The target is a polyhydroxyalkanoic acid system family protein from Gammaproteobacteria, possibly a single domain of it: MPSIDIRHAHKKPLKEAKEKVTDVAKEIAKKFDLTYGWEGNVLHFERSGVNGKIALAKNEVHVTAELGFLLSMLKPAVESEIRKRLDQHFGTA

The starting binder is a nanobody (VHH): QVQLQESGGGLVQAGGSLRLSCAVSGITVSDRSMYWYRQAPGKQRELVAIIFISGFIFYADSAKGRFTISRDNTKNTVYLQMDNLKPEDTAVYYCNAHKGRTDYWGQGTQVTVSS

The predicted pose of the binder on its target:
């Protein structure tokens, strides 16, 4: 069961949505020292103690992530930042 | 070879202050997140603070308002300033870093807070 599970609606063309997801990933990765990369329409992001994905669908962005035991207290900060960046790039749902 | 070495622990009365240092060699503190953890006897190791490359800082609730993490890039050293210490802060404090998939830990420094 993932520690973080966020669904955010969007109505953008896939190419534009993919650019926006990349921007979200860049910003999150910069703040929390993550690496990321695309595999099809799923962006994977990770660091020691964090593994997650941003799955891009036609009308939805779905973020899931797991934090390891030693980083579990970081979960609210990571979740809050993800929600903030999704709202910034895709608009408030 | 990567080496993290904590220092600055000791015995202090409640309400007092200590500054912990983590001297680092073999990796650069400004290139990665740096962590402080602590472990009291019979308890699980717990996160105290993180300083990220970006300069973003996270504190565990038990540390907020009392502890300050910082780094000195020229000395390749990370600090934990601990103020208003409480008996509950008694623990071995560990500095931690990651390089790739490898975890590096210091030997720990004992902090003992007497009432």
């Amino acid at each position: 069961m993932p520690s973080i599970d966020i669904r955010h609606a969007h109505k953008k063309p896939l190419k534009e949505a993919k650019e926006k997801v990349t921007d979200v990933a860049k910003e999150i990765a910069k703040k929390f020292d993550l690496t990321y990369g695309w595999e099809g329409n799923v962006l994977h992001f990770e660091r020691s103690g964090v593994n997650g994905k941003i799955a891009l669908a036609k009308n939805e962005v779905h973020v899931t992530a797991e934090l390891g035991f030693l980083l579990s207290m970081l979960k609210p900060a990571v979740e809050s930042e993800i929600r903030k960046r999704l709202d910034q790039h895709f608009g408030t749902a | 070879q990567v080496q993290l070495q904590e220092s600055g622990g000791g015995l202090v009365q409640a309400g007092g202050s200590l500054r912990l240092s983590c001297a680092v060699s073999g990796i650069t503190v400004s290139d990665r997140s740096m962590y402080w953890y602590r472990q009291a006897p019979g308890k699980q190791r717990e996160l105290v603070a993180i300083i990220f490359i970006s300069g973003f800082i996270f504190y565990a609730d038990s540390a907020k308002g009392r502890f300050t993490i910082s780094r000195d890039n020229t000395k390749n050293t990370v600090y934990l300033q601990m103020d208003n210490l409480k008996p509950e802060d008694t623990a071995v404090y560990y500095c931690n870093a990651h390089k790739g998939r490898t975890d590096y830990w210091g030997q720990g420094t004992q902090v003992t807070v007497s009432s």

Residues are numbered sequentially along each chain, not by an antibody scheme. Every structure and binding outcome described here is a computational prediction, not a measurement.

The site spans helices, strands and loops of the target. In the starting complex, the binder's CDR2 covers a largely nonpolar helical surface: Phe52, Phe56, Phe58 and Ile50 lie against the target's Lys31, Phe32, Met73, Leu74 and Ala77. Beside this is a polar patch formed by the target's Asp33, Arg47 and Ser48, which receives hydrogen bonds from the binder's Ser33 and Tyr35 in CDR1, the Ile53 backbone in CDR2 and His98 in CDR3. Framework residues Tyr37, Gln44 and Trp105 rest on the target loop bearing Phe69 and Leu70. Each variant changes the binder and is compared with the reference, the best design up to that point, beginning with the starting nanobody.

If Ser33 to Thr and Tyr35 to His are introduced, predicted binding stays about the same. Thr33 retains a hydroxyl and a hydrogen bond to the target's Asp33, but loses the bond to Arg47. Tyr35 hydrogen-bonds to the target's Arg47 and packs against Leu71, whereas the shorter His35 only grazes them. CDR3 may compensate, as His98 now leans on the target's Arg47 and Gly100 pairs with the Ser48 backbone. The reference is unchanged.

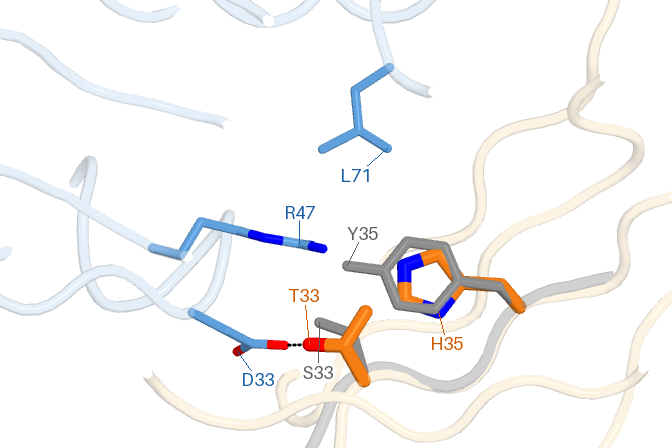
Ser33 to Thr and Tyr35 to His near the target's Asp33, Arg47 and Leu71, with old side chains gray, new ones orange and target residues blue. Only one of the repeated predictions is pictured each time, with dashes for its possible hydrogen bonds; the text follows the consensus of the predictions, so the two can differ.

The model indicates that Ser33 to Glu with Phe56 to Glu greatly weakens the interface. No reliable pose emerges, so only the former contacts can guide interpretation. Glu33 would put a negative charge beside the target's Asp33, where serine forms hydrogen bonds, and Glu56 would replace an aromatic ring lying on the target's Lys31 and Phe32. Either could be responsible, and neither is kept.

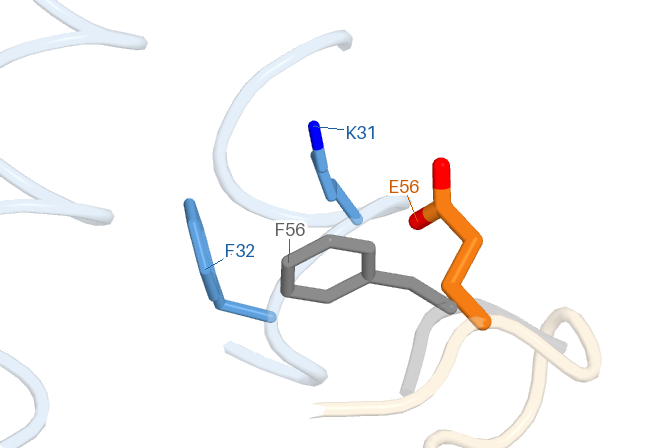
Phe56 to Glu, overlaid on the earlier design's pose, with the target's Lys31 and Phe32.

The binder is next modified through Ser54 to Ala and His98 to Tyr, and its predicted affinity falls sharply. The model cannot place this variant with confidence. Ser54 only brushes the target's Lys30, Lys31 and Asp33, while His98 both packs against and hydrogen-bonds to Ser48. A bulkier ring at position 98 may fit poorly there, although the two changes are not separated. The reference stands.

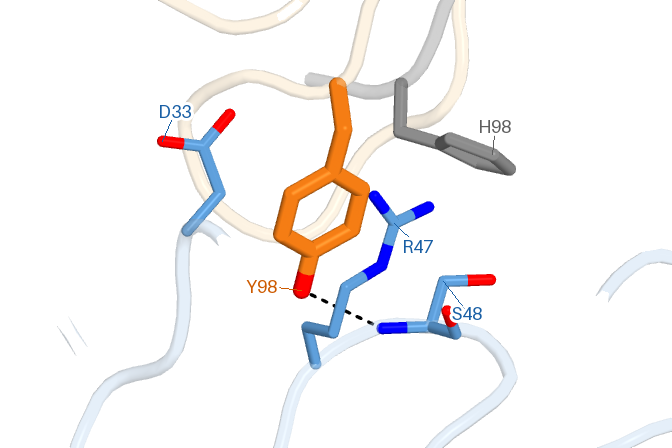
His98 to Tyr, with the target's Asp33, Arg47 and Ser48.

Here Ser33 to Asn and Tyr35 to Val are examined. Predicted binding is much diminished, with no dependable pose. Asparagine is polar but larger than serine, and may not reproduce its hydrogen bonds to the target's Asp33 and Arg47. Valine cannot supply the tyrosine's bond to Arg47, so both links to that arginine are at risk together. The pair is discarded.

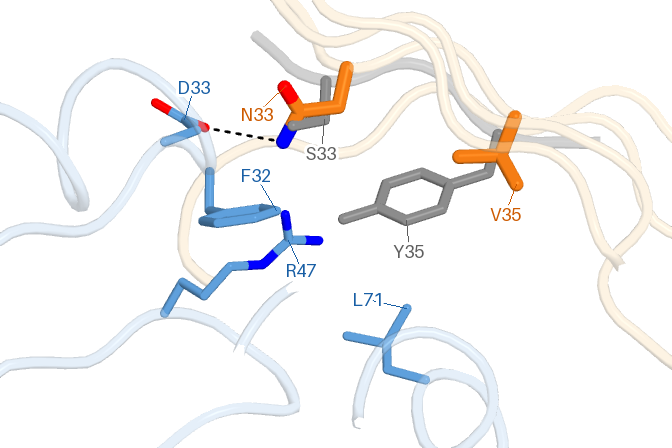
Ser33 to Asn and Tyr35 to Val, with the target's Phe32, Asp33, Arg47 and Leu71.

If Ser54 to Leu and Phe58 to Asn are introduced, binding is expected to weaken greatly. The binding geometry is again uncertain. Phe58 covers the target's Met73, Leu74 and Ala77, a nonpolar helix face that offers little to a small amide. Losing that cover is a plausible cause, though an effect of leucine at the lightly engaged position 54 cannot be excluded. Neither change is retained.

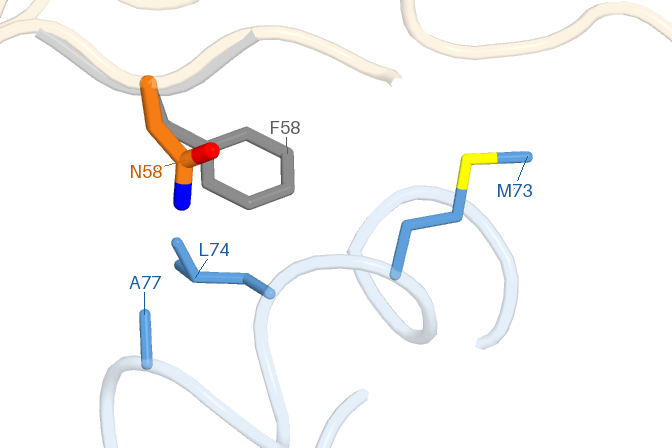
Phe58 to Asn, overlaid on the earlier design's pose, with the target's Met73, Leu74 and Ala77.

According to the model, Arg32 to Lys with Phe52 to Tyr severely weakens the interface. Both changes are conservative, yet no convincing pose is found. The binder's Arg32 makes only glancing contact with the target's Asp33, whereas Phe52 sits against Phe32, Asp33 and Leu74. That setting may have no room or bonding partner for an added hydroxyl, but the lysine could also contribute. The starting nanobody remains the reference.

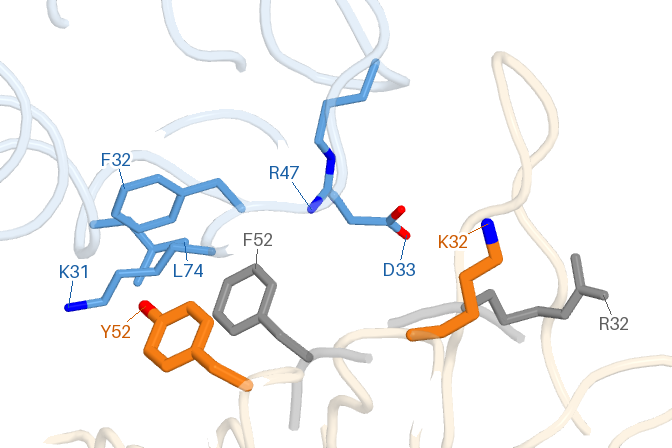
Phe52 to Tyr and Arg32 to Lys, with the target's Lys31, Phe32, Asp33, Arg47 and Leu74.

The binder is modified through Tyr35 to Glu and Ser54 to Gln, and its predicted affinity rises substantially. Glu35 forms a salt bridge with the target's Arg47, replacing the tyrosine's neutral hydrogen bond and its packing on Leu71. Gln54 is long enough to lie against the target's Lys30, which serine scarcely reaches. Arg47 also gains a hydrogen bond from the binder's His98 while losing the one from Ser33. Charge pairing and added reach may both help, and this variant becomes the reference with both changes.

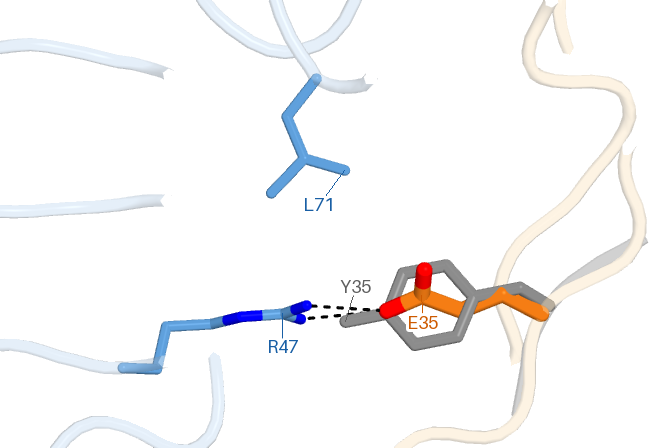
Tyr35 to Glu, with the target's Arg47 and Leu71.

Here His98 to Thr is examined alone, and predicted binding is enhanced. Histidine's hydrogen bonds to the target's Arg47 and Ser48 give way to threonine packing against Arg47. The binder's Gly100 gains a backbone-to-backbone hydrogen bond with Ser48, and its Asp61 contacts the target's Met73. A compact residue at position 98 may let CDR3 settle against the target, consistent with the poor result for the variant carrying tyrosine there. Thr98 joins the reference.

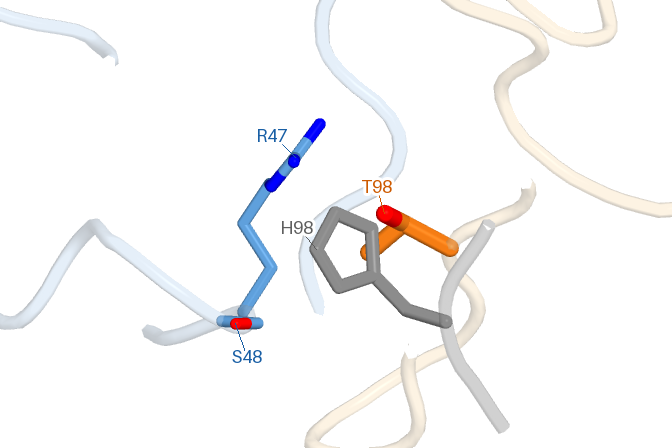
His98 to Thr, with the target's Arg47 and Ser48.

If Phe52 to Leu is introduced, binding is predicted to weaken markedly. Leucine still touches the target's Phe32 and Asp33 but no longer reaches Leu74. The binder also loses a hydrogen bond from Ser33 to the target's Asp33, and the Asp61 contact with Met73. Because this change is made alone, it shows that nonpolar character is not sufficient here; the phenyl ring appears to be needed to span the target's Phe32 and Leu74. Phe52 stays.

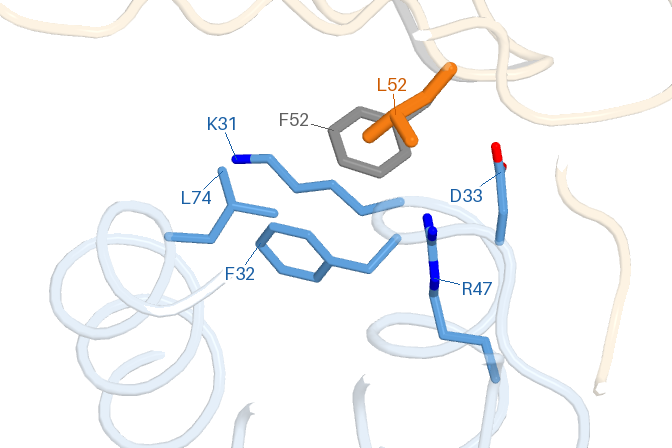
Phe52 to Leu, with the target's Lys31, Phe32, Asp33, Arg47 and Leu74.

The model finds that Arg32 to Lys with Arg101 to Gly greatly weakens the interface. Lys32, like the arginine, hardly engages the target's Asp33. In this reference, Arg101 forms a salt bridge with the target's Glu46 and a hydrogen bond to Asn51, and glycine makes no stable contact in their place. Thr98 shifts from the target's Arg47 to Ser48, the Gly100 backbone bond disappears, and framework Arg45 leaves the target's Leu70. Loss of a CDR3 anchor is the likelier explanation, though Lys32 is never tested alone. The variant is set aside.

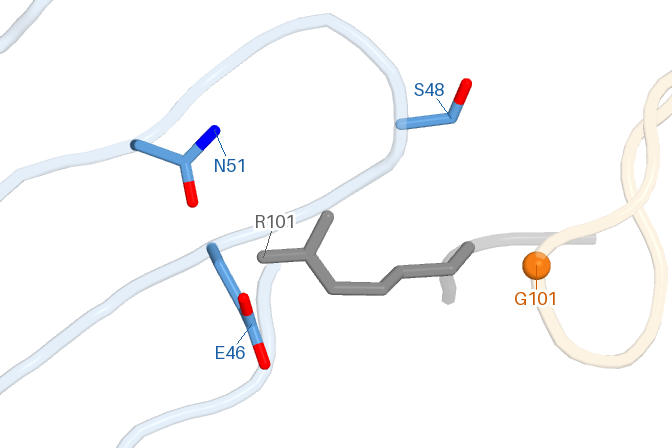
Arg101 to Gly, with the target's Glu46, Ser48 and Asn51.

The binder is then modified through Glu35 to Tyr and Ile53 to Val, and its computed affinity falls steeply. The restored tyrosine regains its hydrogen bond to the target's Arg47 and its packing on Leu71, at the cost of the salt bridge. Val53 keeps the backbone hydrogen bond and packing that isoleucine makes with the target's Asp33. This suggests that glutamate suits position 35 better than tyrosine, although valine may carry a cost the contacts do not reveal. The reference keeps Glu35 and Ile53.

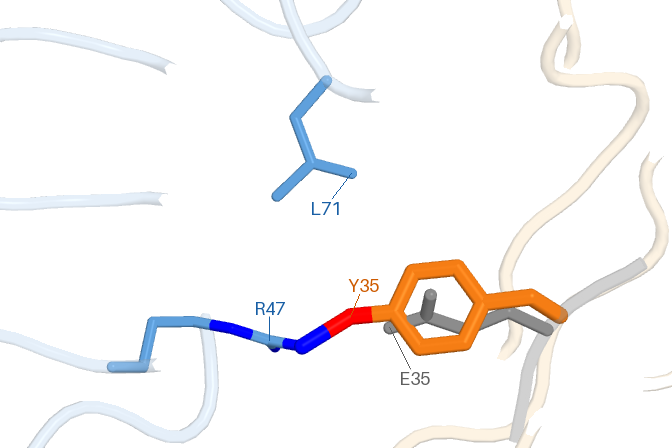
Glu35 to Tyr, with the target's Arg47 and Leu71.

Here Ser33 to His and Phe58 to Met are examined. Predicted binding is strongly diminished, and the model settles on no trustworthy pose. A histidine ring may crowd the space where serine bonds to the target's Asp33 and Arg47. Methionine remains nonpolar but lacks the flat, rigid face that phenylalanine presents to the target's Met73, Leu74 and Ala77. Neither change is adopted.

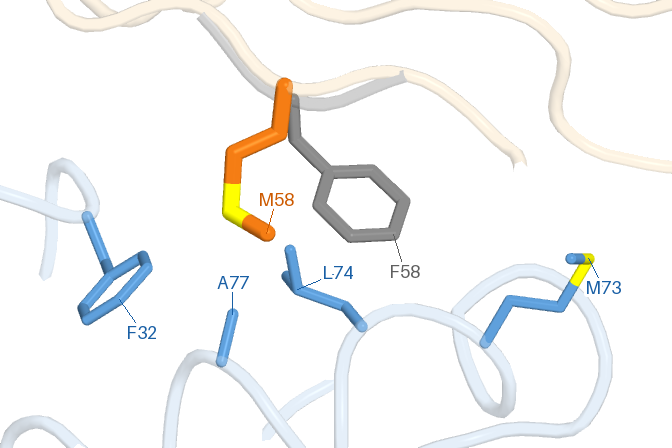
Phe58 to Met, overlaid on the earlier design's pose, with the target's Phe32, Met73, Leu74 and Ala77.

If Phe52 to Asn and Ile53 to Val are introduced, predicted binding becomes much weaker. Asn52 hydrogen-bonds to the backbone of the target's Lys30 and Lys31 and still touches Asp33, but gives up Phe32 and Leu74. Val53 again preserves its contacts with Asp33. The neighboring rings rearrange, with Phe56 leaving the target's Phe32 and Phe58 moving onto it from Met73. The new polar bonds apparently do not make up for the lost aromatic packing, and the reference is unchanged.

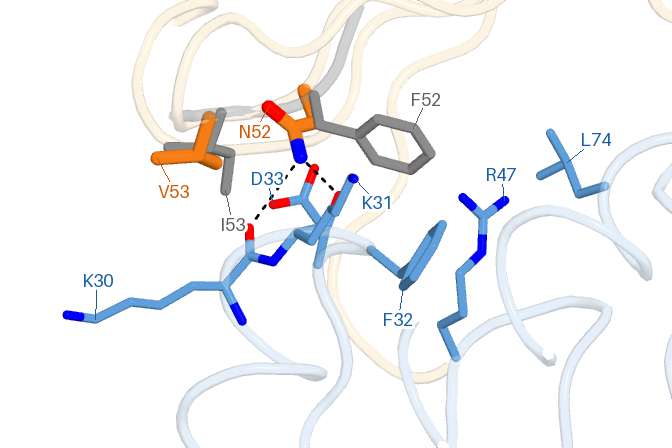
Phe52 to Asn and Ile53 to Val, with the target's Lys30, Lys31, Phe32, Asp33, Arg47 and Leu74.

The model indicates that Glu35 to Ile with Arg101 to Tyr strengthens the interface. Both residues give up salt bridges, and Ile35 makes only marginal contact with the target's Arg47. Tyr101, however, hydrogen-bonds to the target's Glu46 and lays its ring along Glu46, Arg47 and Ser48, replacing arginine's links to Glu46 and Asn51. This broader packing may outweigh the lost charge pairs, though the contribution of each change is unresolved. The salt bridge at position 35 is evidently dispensable in this context. Both changes enter the reference.

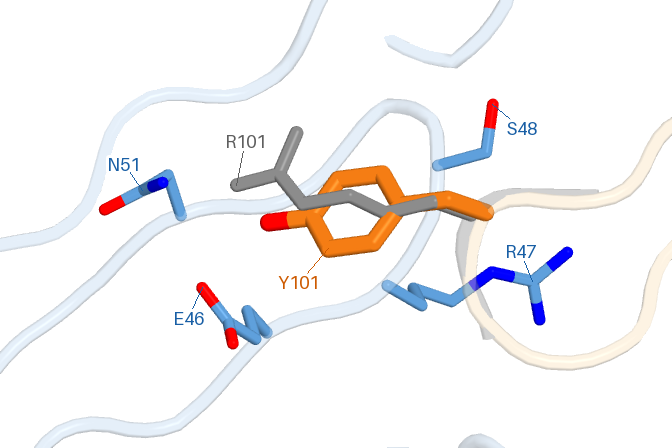
Arg101 to Tyr, with the target's Glu46, Arg47, Ser48 and Asn51.

The binder is modified through Ser33 to Trp and Phe56 to Leu, and its expected affinity drops sharply. No credible pose is obtained. Tryptophan is probably too large for the position from which serine bonds to the target's Asp33 and Arg47, and leucine offers less surface than phenylalanine to the target's Lys31 and Phe32. The pair is not carried forward.

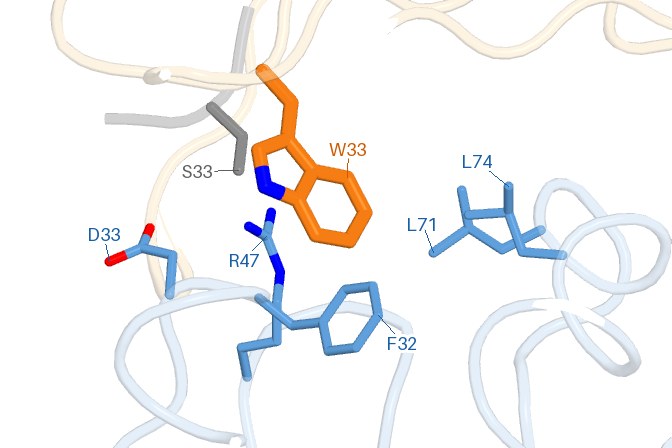
Ser33 to Trp, with the target's Phe32, Asp33, Arg47, Leu71 and Leu74.

Here Ile50 to Phe is examined, and predicted binding is diminished. In this reference, Ile50 only skims the target's Arg47 and Leu74, whereas phenylalanine packs against Leu71 and Leu74. However, the binder's Ser33 loses its backbone hydrogen bond to the target's Asp33, and Thr98 loses contact with Arg47. The added bulk seems to gain local packing by disturbing the neighboring polar patch. Ile50 is retained.

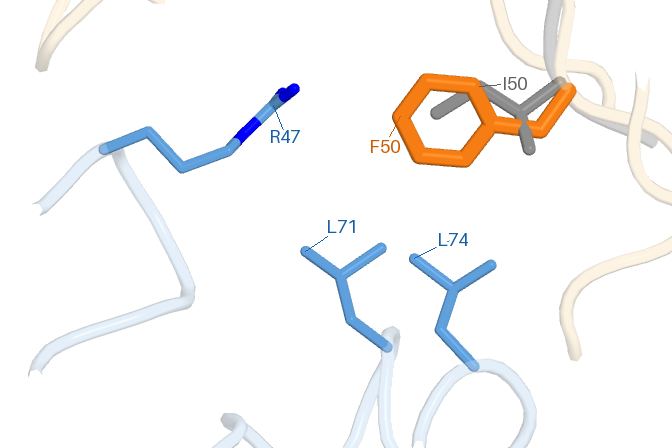
Ile50 to Phe, with the target's Arg47, Leu71 and Leu74.

If Phe52 to Gln and Phe56 to Asp are introduced, binding is predicted to weaken greatly. The model yields no well-defined pose. Both rings that cover the target's Phe32 become polar side chains, and Asp56 would add a negative charge in the vicinity of the target's Asp33. The result fits the other substitutions at these positions, and the reference stands.

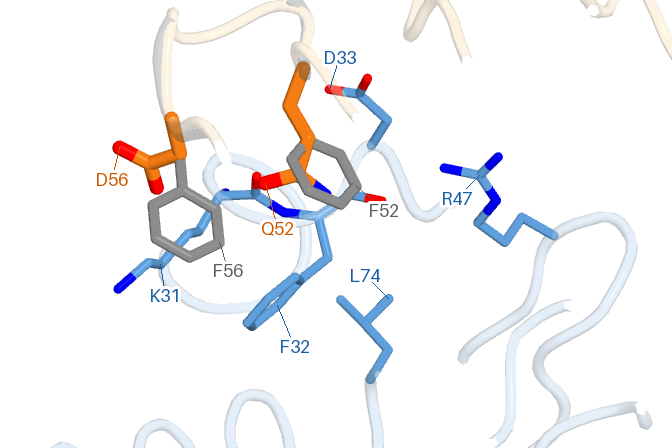
Phe52 to Gln and Phe56 to Asp, overlaid on the earlier design's pose, with the target's Lys31, Phe32, Asp33, Arg47 and Leu74.

The best design overall differs from the start by Tyr35 to Ile, Ser54 to Gln, His98 to Thr and Arg101 to Tyr. Its interface is modelled with confidence, and its predicted binding is far better than that of the starting nanobody.

Its sequence is: QVQLQESGGGLVQAGGSLRLSCAVSGITVSDRSMIWYRQAPGKQRELVAIIFIQGFIFYADSAKGRFTISRDNTKNTVYLQMDNLKPEDTAVYYCNATKGYTDYWGQGTQVTVSS

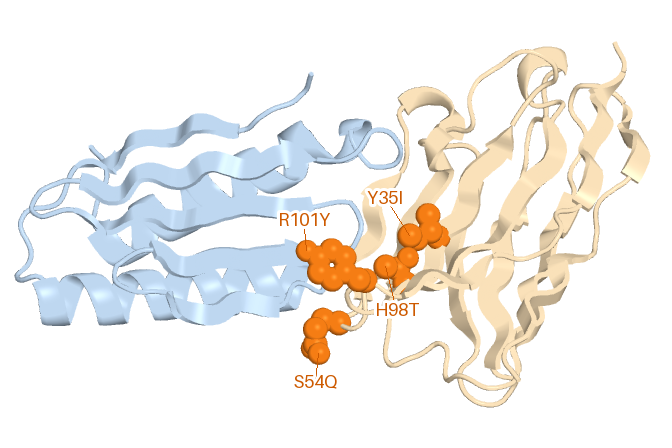
The final complex, with the target pale blue, the binder pale orange and side chains that differ from the start as orange spheres.

For this target, the predictions favor phenylalanines at binder positions 52, 56 and 58, covering the helical surface around the target's Phe32, Met73 and Leu74. The evidence is firmest at position 52, since the other two are changed only in pairs. At position 33 they favor a small hydroxyl-bearing residue that bonds to the target's Asp33, supported by the Ile53 backbone. Gln54 reaches the target's Lys30, and the unaltered framework residues Tyr37, Gln44, Arg45 and Trp105 hold the loop at Phe69 and Leu70.

In CDR3, the predictions favor a compact threonine at position 98, backbone pairing between Gly100 and the target's Ser48, and a large side chain at position 101 that can bond to Glu46, with tyrosine in the best design. Position 35 is more permissive, as both glutamate and isoleucine appear in improved variants. The changes to avoid are polar or aliphatic replacements of the CDR2 rings, residues larger than threonine at position 33, aromatic bulk at position 50, tyrosine at positions 52 and 98, and removal of the side chain at position 101, bearing in mind that most of these are judged alongside a second change.